# Nanobody design against a DUF4440 domain-containing protein

The target was a DUF4440 domain-containing protein from Acidobacteriaceae.

Target sequence: MTFRGFLLIGCISVLGIPACHAQACPSTNTLPELIKALDDAVSGPGNKDRTCLRGLMAPDAKLIPVSKSPEGKWESQPLTVEDWVTRVAKRGDKEFYERQVKYSSQTFGQIAQIWSTFEIRPTPDGKAMARGINAIQAIREGPGDGSGWKVTQIIWKDESPGDPVRAKDLP

Starting nanobody, numbered sequentially along the chain: EVQLVESGGGLVQPGGSLRLSCAASGGTLSDYAMGWFRQAPGKEREFVAAINPAVSYTAYADSVKGRFTISADNSKNTAYLQMNSLKPEDTAVYYCAKVQSKDFFDWGQGTLVTVSS

Computed backbone of the complex, before any changes:
Amino acid sequence: MTFRGFLLIGCISVLGIPACHAQACPSTNTLPELIKALDDAVSGPGNKDRTCLRGLMAPDAKLIPVSKSPEGKWESQPLTVEDWVTRVAKRGDKEFYERQVKYSSQTFGQIAQIWSTFEIRPTPDGKAMARGINAIQAIREGPGDGSGWKVTQIIWKDESPGDPVRAKDLP
Amino acid sequence: EVQLVESGGGLVQPGGSLRLSCAASGGTLSDYAMGWFRQAPGKEREFVAAINPAVSYTAYADSVKGRFTISADNSKNTAYLQMNSLKPEDTAVYYCAKVQSKDFFDWGQGTLVTVSS
Repeated sequence: MTFRGFLLIGCISVLGIPACHAQACPSTNTLPELIKALDDAVSGPGNKDRTCLRGLMAPDAKLIPVSKSPEGKWESQPLTVEDWVTRVAKRGDKEFYERQVKYSSQTFGQIAQIWSTFEIRPTPDGKAMARGINAIQAIREGPGDGSGWKVTQIIWKDESPGDPVRAKDLP
Repeated sequence: EVQLVESGGGLVQPGGSLRLSCAASGGTLSDYAMGWFRQAPGKEREFVAAINPAVSYTAYADSVKGRFTISADNSKNTAYLQMNSLKPEDTAVYYCAKVQSKDFFDWGQGTLVTVSS
């Protein structure tokens, strides 16, 4: 846990329990930390609090699913972070879990791109029921406190009959 | 939006068999992963099986391996769960679900399976 706790500082004193964690969002000083934070932030019940997801996103970040229309054509509709949050909240307390199972990255100073294979799981430790590719772009905010990697865009697509995840992208 | 309707549940003796169906409308199952889940009274919903026909991918919970088989018939836009060697522990409401990327997750209404003598 980092010094970035912005939630219930009084939470520990109210409970009287020696709980050793505050409800703070994780640091993203490295790309592996960003990936783990993204997995945790997008997973869980649909109506989960998404404060930490919002904290991982640069201003005006876009989330761009690529899917097939009922007519069979590939299409995309870019979402804002709030569009995505609102959409997934419609699932109520129904859960899904995402994990990045293999990724590679390129960085140059304050910019990065990550090519990552994701899996969707119905329970936290269950078997994967789907997989696909995330293409992630990120920026590192300047030096100093509070900086870290932030997502500017994620484009993703599920595996399809014509586009299996290739062996080089599997663990 | 895709609508999913489960059917085929019922009362069966231990050791018996049932086949559950999950019919889809408003979308094509073969383009997406789909799974079966179950929820016993007082318990959390748990994963049972998943299939992605596009890449011949299947997965099963350890508790059902060798007894349950998931399949799909694209011409009928329907997924199936063949359940053999049923045990009282398999008693639950069974749900099918379509995974549509990380945008949203469609669920059916459920079908009750009771395994009892």

All structures and outcomes here were computed, so each verdict reflects a predicted interface score and not a measured affinity.

Step 1. Tyr57Phe + Phe104Trp scored above the starting design and became the parent sequence. The starting design could not be placed reliably on the target, but now Phe57 in CDR2 rested on target Ala128, and Trp104 in CDR3 grazed target Arg87. With no earlier contacts to compare, neither edit could be credited alone.

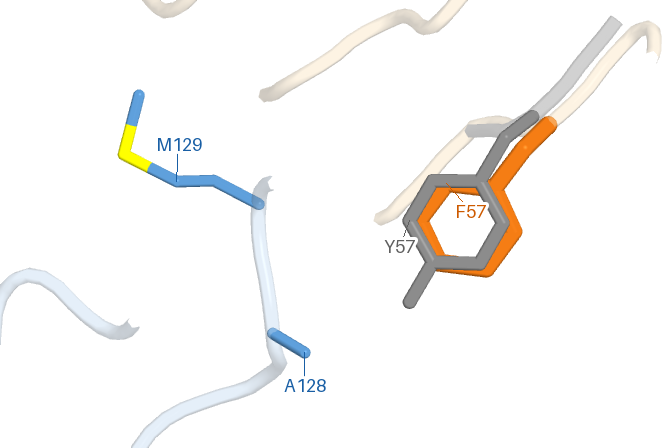
Tyr57Phe beside target Ala128 and Met129, with the old side chain in gray, the new one in orange and target residues in blue. Each close-up shows one of several predicted models, with close polar atoms joined by dashes; the discussion ignores those that don't recur across predictions.

Step 2. Ser30Arg + Ala54Leu + Val99Phe was superior by the score and was carried forward. In CDR3, Phe99 kept the valine's contacts with target Met129 and Ala130 and added Phe96 and Ile120, a hydrophobic patch well suited to a ring. Arg30 in CDR1 lay against target Pro161, which serine had only brushed, while Leu54 in CDR2 kept that proline but lost Ser160. Phe99 was a plausible contributor, though the edits were not separated.

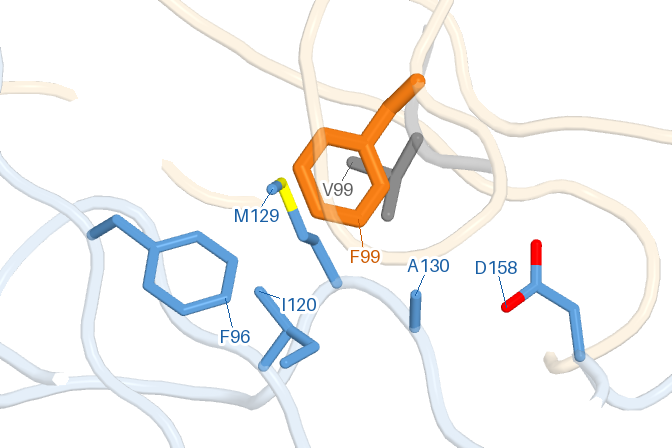
Val99Phe with target Phe96, Ile120, Met129, Ala130 and Asp158.

Step 3. Asp31Glu + Asn52Leu + Ser56Met scored far below the parent sequence and was discarded. No reliable pose remained. Asp31 had formed a salt bridge with target Lys68, Asn52 had hydrogen-bonded to the backbone of target Met129, and Ser56 had skimmed target Lys127. Glutamate retains the charge, but a leucine side chain cannot hydrogen-bond, which made position 52 a likely weak point.

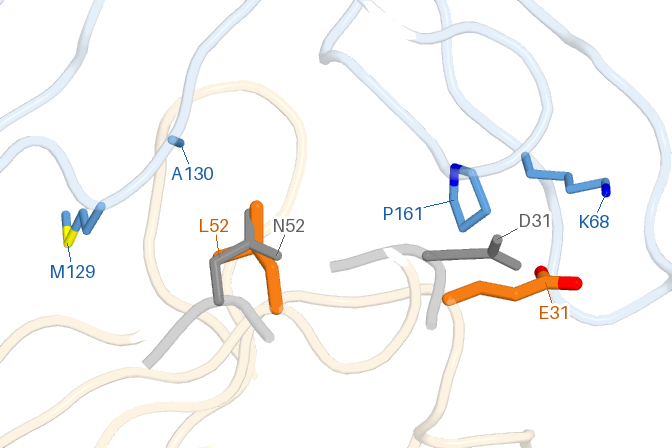
Asp31Glu and Asn52Leu with target Lys68, Met129, Ala130 and Pro161.

Step 4. With Arg30Trp + Gln100Tyr + Lys102Ile, the nanobody was much less likely to bind, by the model, and the parent sequence stayed. The binding mode became uncertain. Lys102 had lain along target Phe118, Ile120 and Trp156, forming a salt bridge with Glu98 and a hydrogen bond with Asn134. Isoleucine offers neither the reach nor the charge. Changes to the Arg30 and Gln100 contacts, with target Pro161 and Ser67 respectively, may also have mattered.

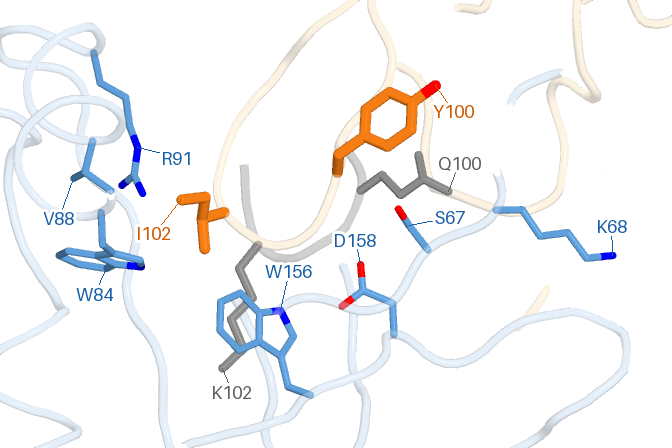
Lys102Ile and Gln100Tyr with target Ser67, Lys68, Arg91, Trp156 and Asp158.

Step 5. Phe57Val + Asp103Gln scored about level with the parent sequence, which was retained. Phe57 had covered target Lys127, Ala128 and Met129, whereas valine only just reached Ala128. Gln103 traded the aspartate's salt bridge with target Arg91 for packing against Arg87. The contacts did not explain why these losses cost so little.

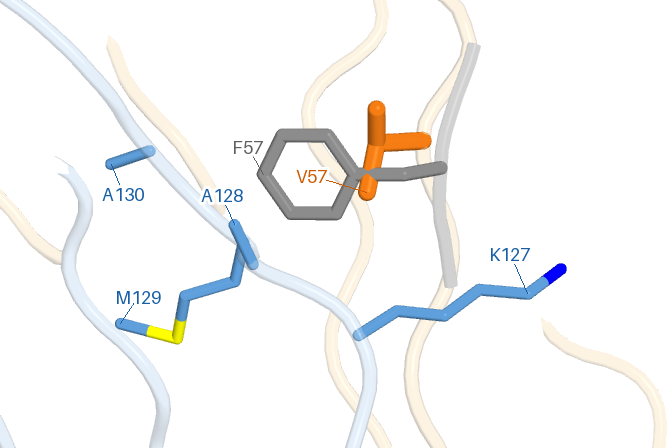
Phe57Val with target Lys127, Ala128, Met129 and Ala130.

Step 6. Asn52Tyr + Phe57Leu + Asp103Ser proved far inferior by the score and was dropped. The model could no longer settle on a pose. Since the ring at 57 and the charge at 103 had just proved dispensable, suspicion fell on Asn52, whose bond to the target Met129 backbone a bulky tyrosine would struggle to reproduce.

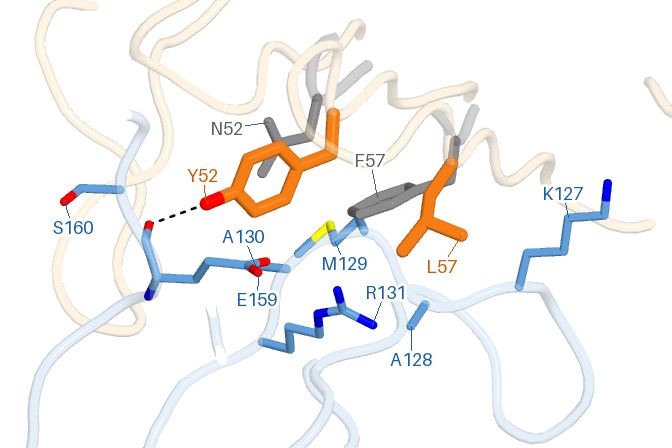
Phe57Leu and Asn52Tyr with the target stretch from Lys127 to Arg131, plus Glu159 and Ser160.

Step 7. Phe99Pro alone scored below the parent sequence and was not kept. No dependable pose was found. Proline is too small to span target Phe96, Ile120, Met129 and Ala130 as phenylalanine had, and it constrains the backbone, so either effect could have unsettled CDR3.

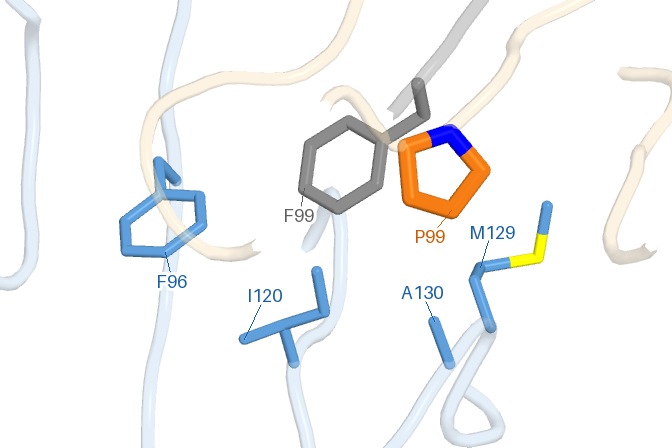
Phe99Pro with target Phe96, Ile120, Met129 and Ala130.

Step 8. Phe57Ser + Ser101Gly + Asp103Ser left the design less likely to bind, by the model, and was set aside. Its placement was again uncertain. The two serines replaced a packing ring and the charge paired with target Arg91. Ser101 had bonded to target Asp158 through its backbone, which glycine could still do, although added flexibility may have loosened the loop.

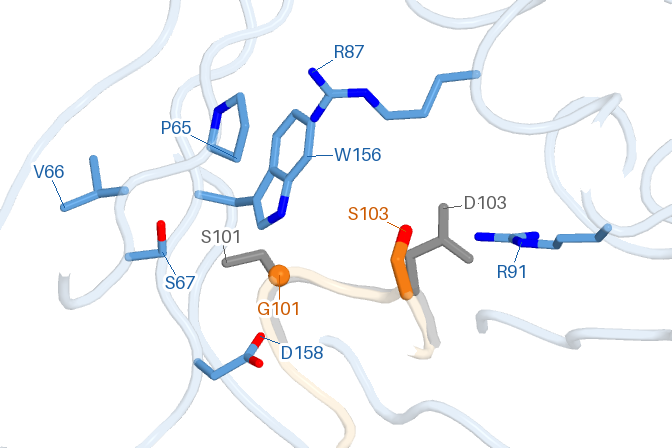
Ser101Gly and Asp103Ser with target Ser67, Arg87, Arg91, Trp156 and Asp158.

Step 9. The single edit Asp103Glu scored far above the parent sequence and replaced it. Glutamate kept the salt bridge with target Arg91 and also packed against that residue, so the extra methylene probably gave a better reach. Elsewhere, binder Val55 met target Arg131 and Gln100 gained a hydrogen bond to target Ser67, although the Lys102 backbone lost its bond to target Arg91.

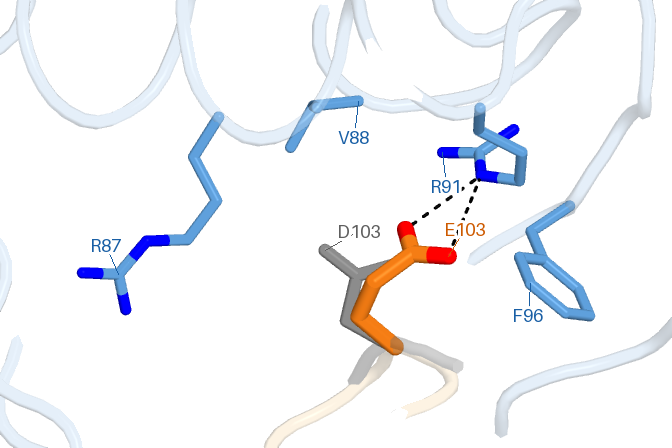
Asp103Glu with target Arg87, Val88, Arg91 and Phe96.

Step 10. Lys102His + Phe105His was markedly inferior by the score and went no further. His102 still packed against target Phe118, Ile120 and Trp156, but lost the salt bridge to Glu98 and the hydrogen bond to Asn134. Residue 105 only grazed target Arg87 in either form. This suggested that packing at 102 was insufficient without lysine's charged tip.

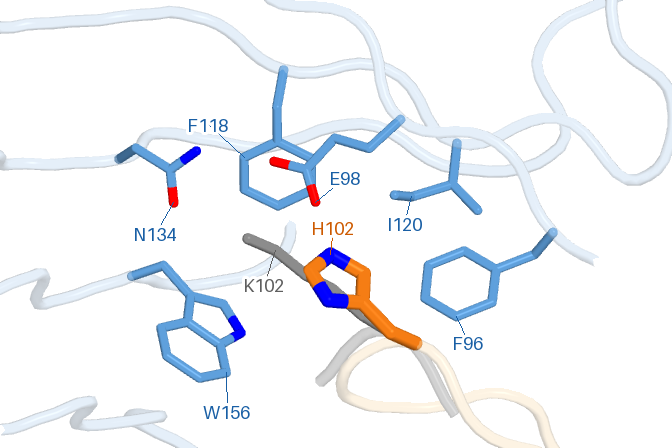
Lys102His with target Phe96, Glu98, Phe118, Ile120, Asn134 and Trp156.

Step 11. Thr28Ser + Val55Ile + Ser101Ala gave a design more likely to bind, by the model, and it became the parent sequence. Ala101 made backbone hydrogen bonds to both target Trp156 and Asp158, where serine had bonded only to Asp158, so the hydroxyl appeared unnecessary. Ile55 lay on target Glu159 instead of the valine's Met129 and Arg131. Residue 28 had no lasting contact either way. The gain could not be assigned to one edit.

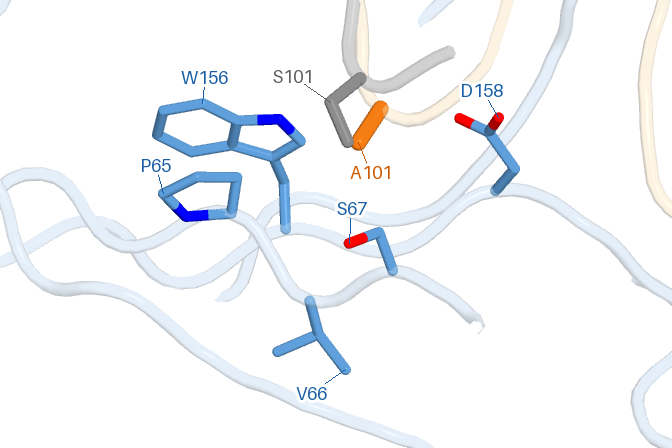
Ser101Ala with target Pro65, Val66, Ser67, Trp156 and Asp158.

Step 12. Asp31Tyr + Thr58Asp + Gln100Tyr fell far below the parent sequence in score and was rejected. Tyr31 gave up the salt bridge with target Lys68 and lay on Ser160 and Pro161. Tyr100 exchanged a hydrogen bond to the target Lys68 backbone for one to the Asp158 backbone, and reached Trp74. Asp58 lost the threonine's faint contacts. The new aromatic packing apparently did not repay the loss of both links to target Lys68.

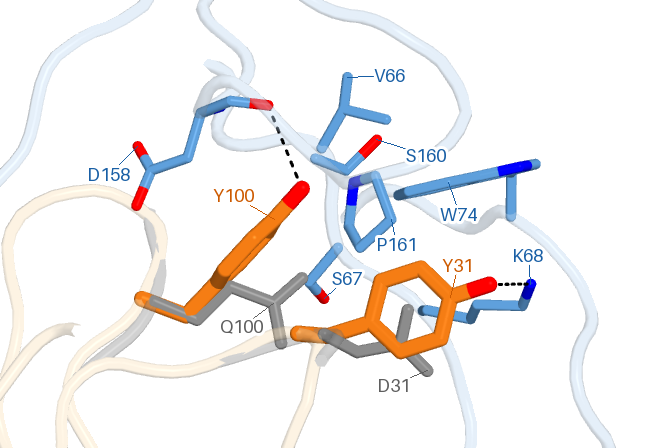
Gln100Tyr and Asp31Tyr with target Ser67, Lys68, Trp74, Asp158, Ser160 and Pro161.

Step 13. Met34Ile + Leu54Ala + Glu103Asp was inferior by the score, leaving the parent sequence unchanged. Leu54 had covered target Glu159, Ser160 and Pro161, but alanine reached only the proline. Asp103 held the salt bridge to target Arg91 while losing the packing on Arg87, in keeping with the preference for glutamate in step 9. Residue 34 stayed clear of the target.

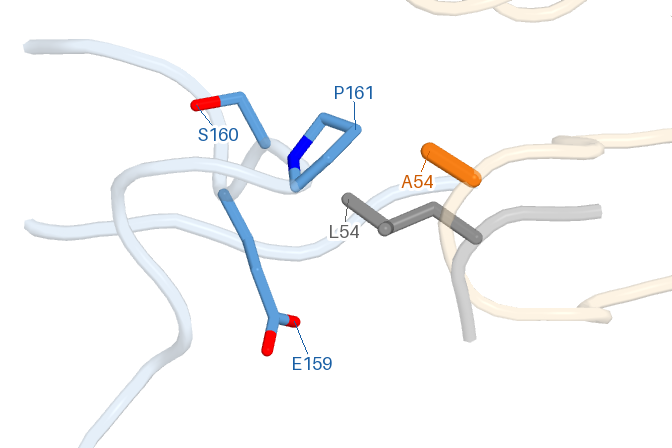
Leu54Ala with target Glu159, Ser160 and Pro161.

Step 14. Asp31Trp + Asn52Tyr + Leu54Lys made binding far less likely, by the model, and was not adopted. Trp31 left target Lys68 for Pro161, Tyr52 leaned on target Met129 without the backbone hydrogen bond, and Lys54 found no stable partner. The pose shifted, and framework Phe37 and Phe47 lost target Lys94 and Pro122. Bulk seemed a poor substitute for the two polar links.

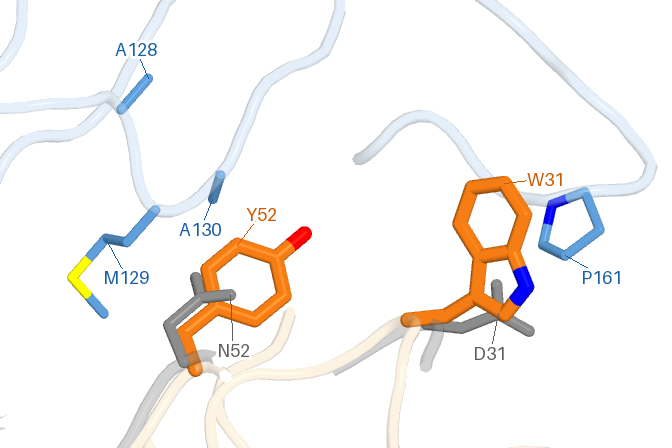
Asn52Tyr and Asp31Trp with target Ala128, Met129, Ala130 and Pro161, the old binder being laid onto the new pose.

Step 15. Thr58Asn + Trp104Ile scored far below the parent sequence and was abandoned. Trp104 had rested on target Met129, whereas isoleucine contacted Arg91 and Phe96. Asn58 lost the light contact with target Lys127 and Ala128, and its neighbors Phe57 and Ala59 lost target Arg131 and Pro122. Either the missing indole or a disturbed CDR2 could have been responsible.

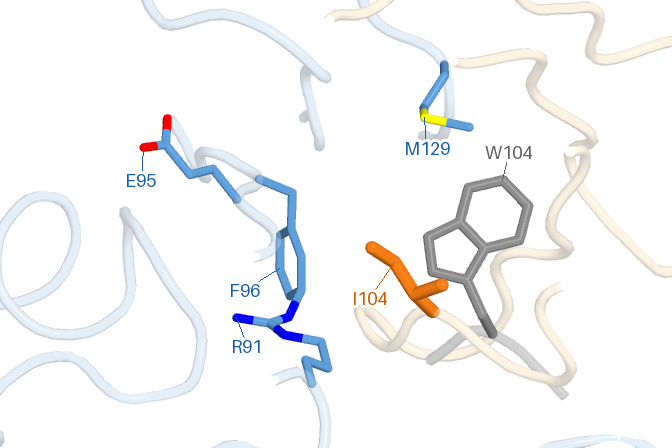
Trp104Ile with target Arg91, Glu95, Phe96 and Met129.

Step 16. By the score, Asp31Ser + Ile55Ser + Lys102Leu was greatly inferior, so the parent sequence stood. No convincing pose survived. The edits removed the charges that had paired with target Lys68 and Glu98, and shortened the side chain resting on target Glu159. Leucine, like isoleucine earlier, could not supply the polar bonds of Lys102.

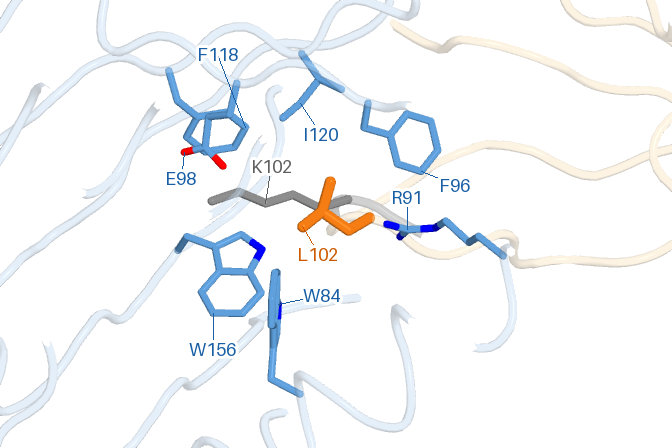
Lys102Leu with target Phe96, Glu98, Phe118, Ile120 and Trp156.

Step 17. Leu54Tyr + Thr58Ile + Phe99Asp also scored far below the parent sequence and was discarded. Tyr54 preserved the leucine's contacts, while Ile58 made no steady ones. Asp99 gave up the hydrophobic patch and put a negative charge near target Asp158. Lost packing combined with repulsion was the likeliest cause.

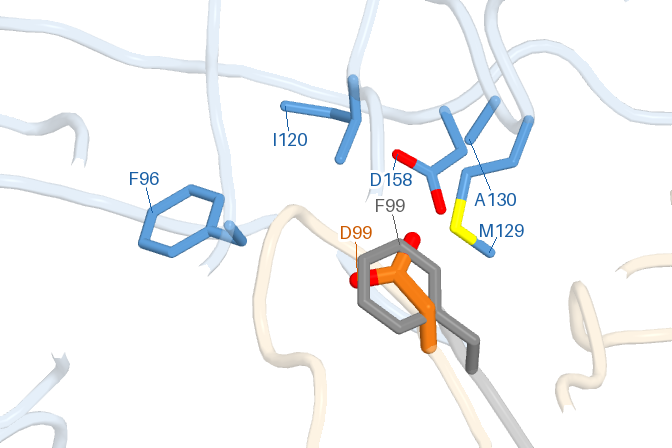
Phe99Asp with target Phe96, Ile120, Met129, Ala130 and Asp158.

Step 18. Met34Ile + Pro53Leu + Phe105Ser was superior by the score and was kept. None of these positions touched the target steadily before or after, although binder Glu103 moved its salt bridge from target Arg91 to Arg87. The contacts did not account for the gain, which may have come from altered loop shape.

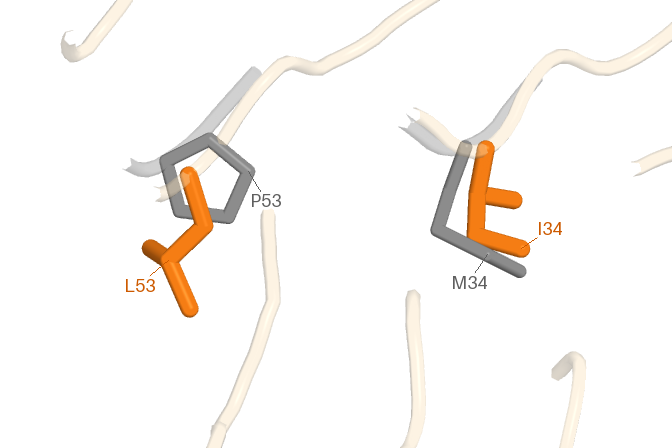
Met34Ile and Pro53Leu, with no target residue near enough to be drawn.

The design from step 18 was the best overall. It combined the edits of steps 1, 2, 9, 11 and 18, scored far above the start and had a confidently predicted interface.

Final sequence: EVQLVESGGGLVQPGGSLRLSCAASGGSLRDYAIGWFRQAPGKEREFVAAINLLISFTAYADSVKGRFTISADNSKNTAYLQMNSLKPEDTAVYYCAKFQAKEWSDWGQGTLVTVSS

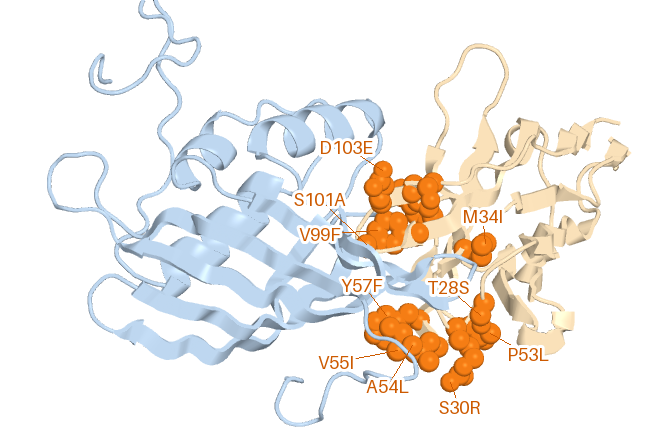
The final complex, with the target in pale blue, the binder in pale orange and the side chains that differ from the start as orange spheres.

The predictions favored an interface centered on CDR3. Single edits supported a large hydrophobic ring at 99, against target Phe96, Ile120, Met129 and Ala130, and glutamate over aspartate at 103, beside target Arg87 and Arg91. Evidence from combined edits favored lysine at 102, whose chain lay along hydrophobic residues and whose tip reached target Glu98 and Asn134. It also favored alanine at 101, bonding through its backbone, and tryptophan at 104, on target Met129.

Around this core, the model preferred compact polar binder residues: Asp31 and Gln100 for target Lys68, and Asn52 for the target Met129 backbone. Hydrophobic side chains at 54 and 55 suited the target loop from Glu159 to Pro161. The predictions argued against proline or an acid at 99, loss of the charged tip at 102, and bulky replacements at 31, 52 and 100. Replacing Thr58 also accompanied large drops, though it was never tested alone.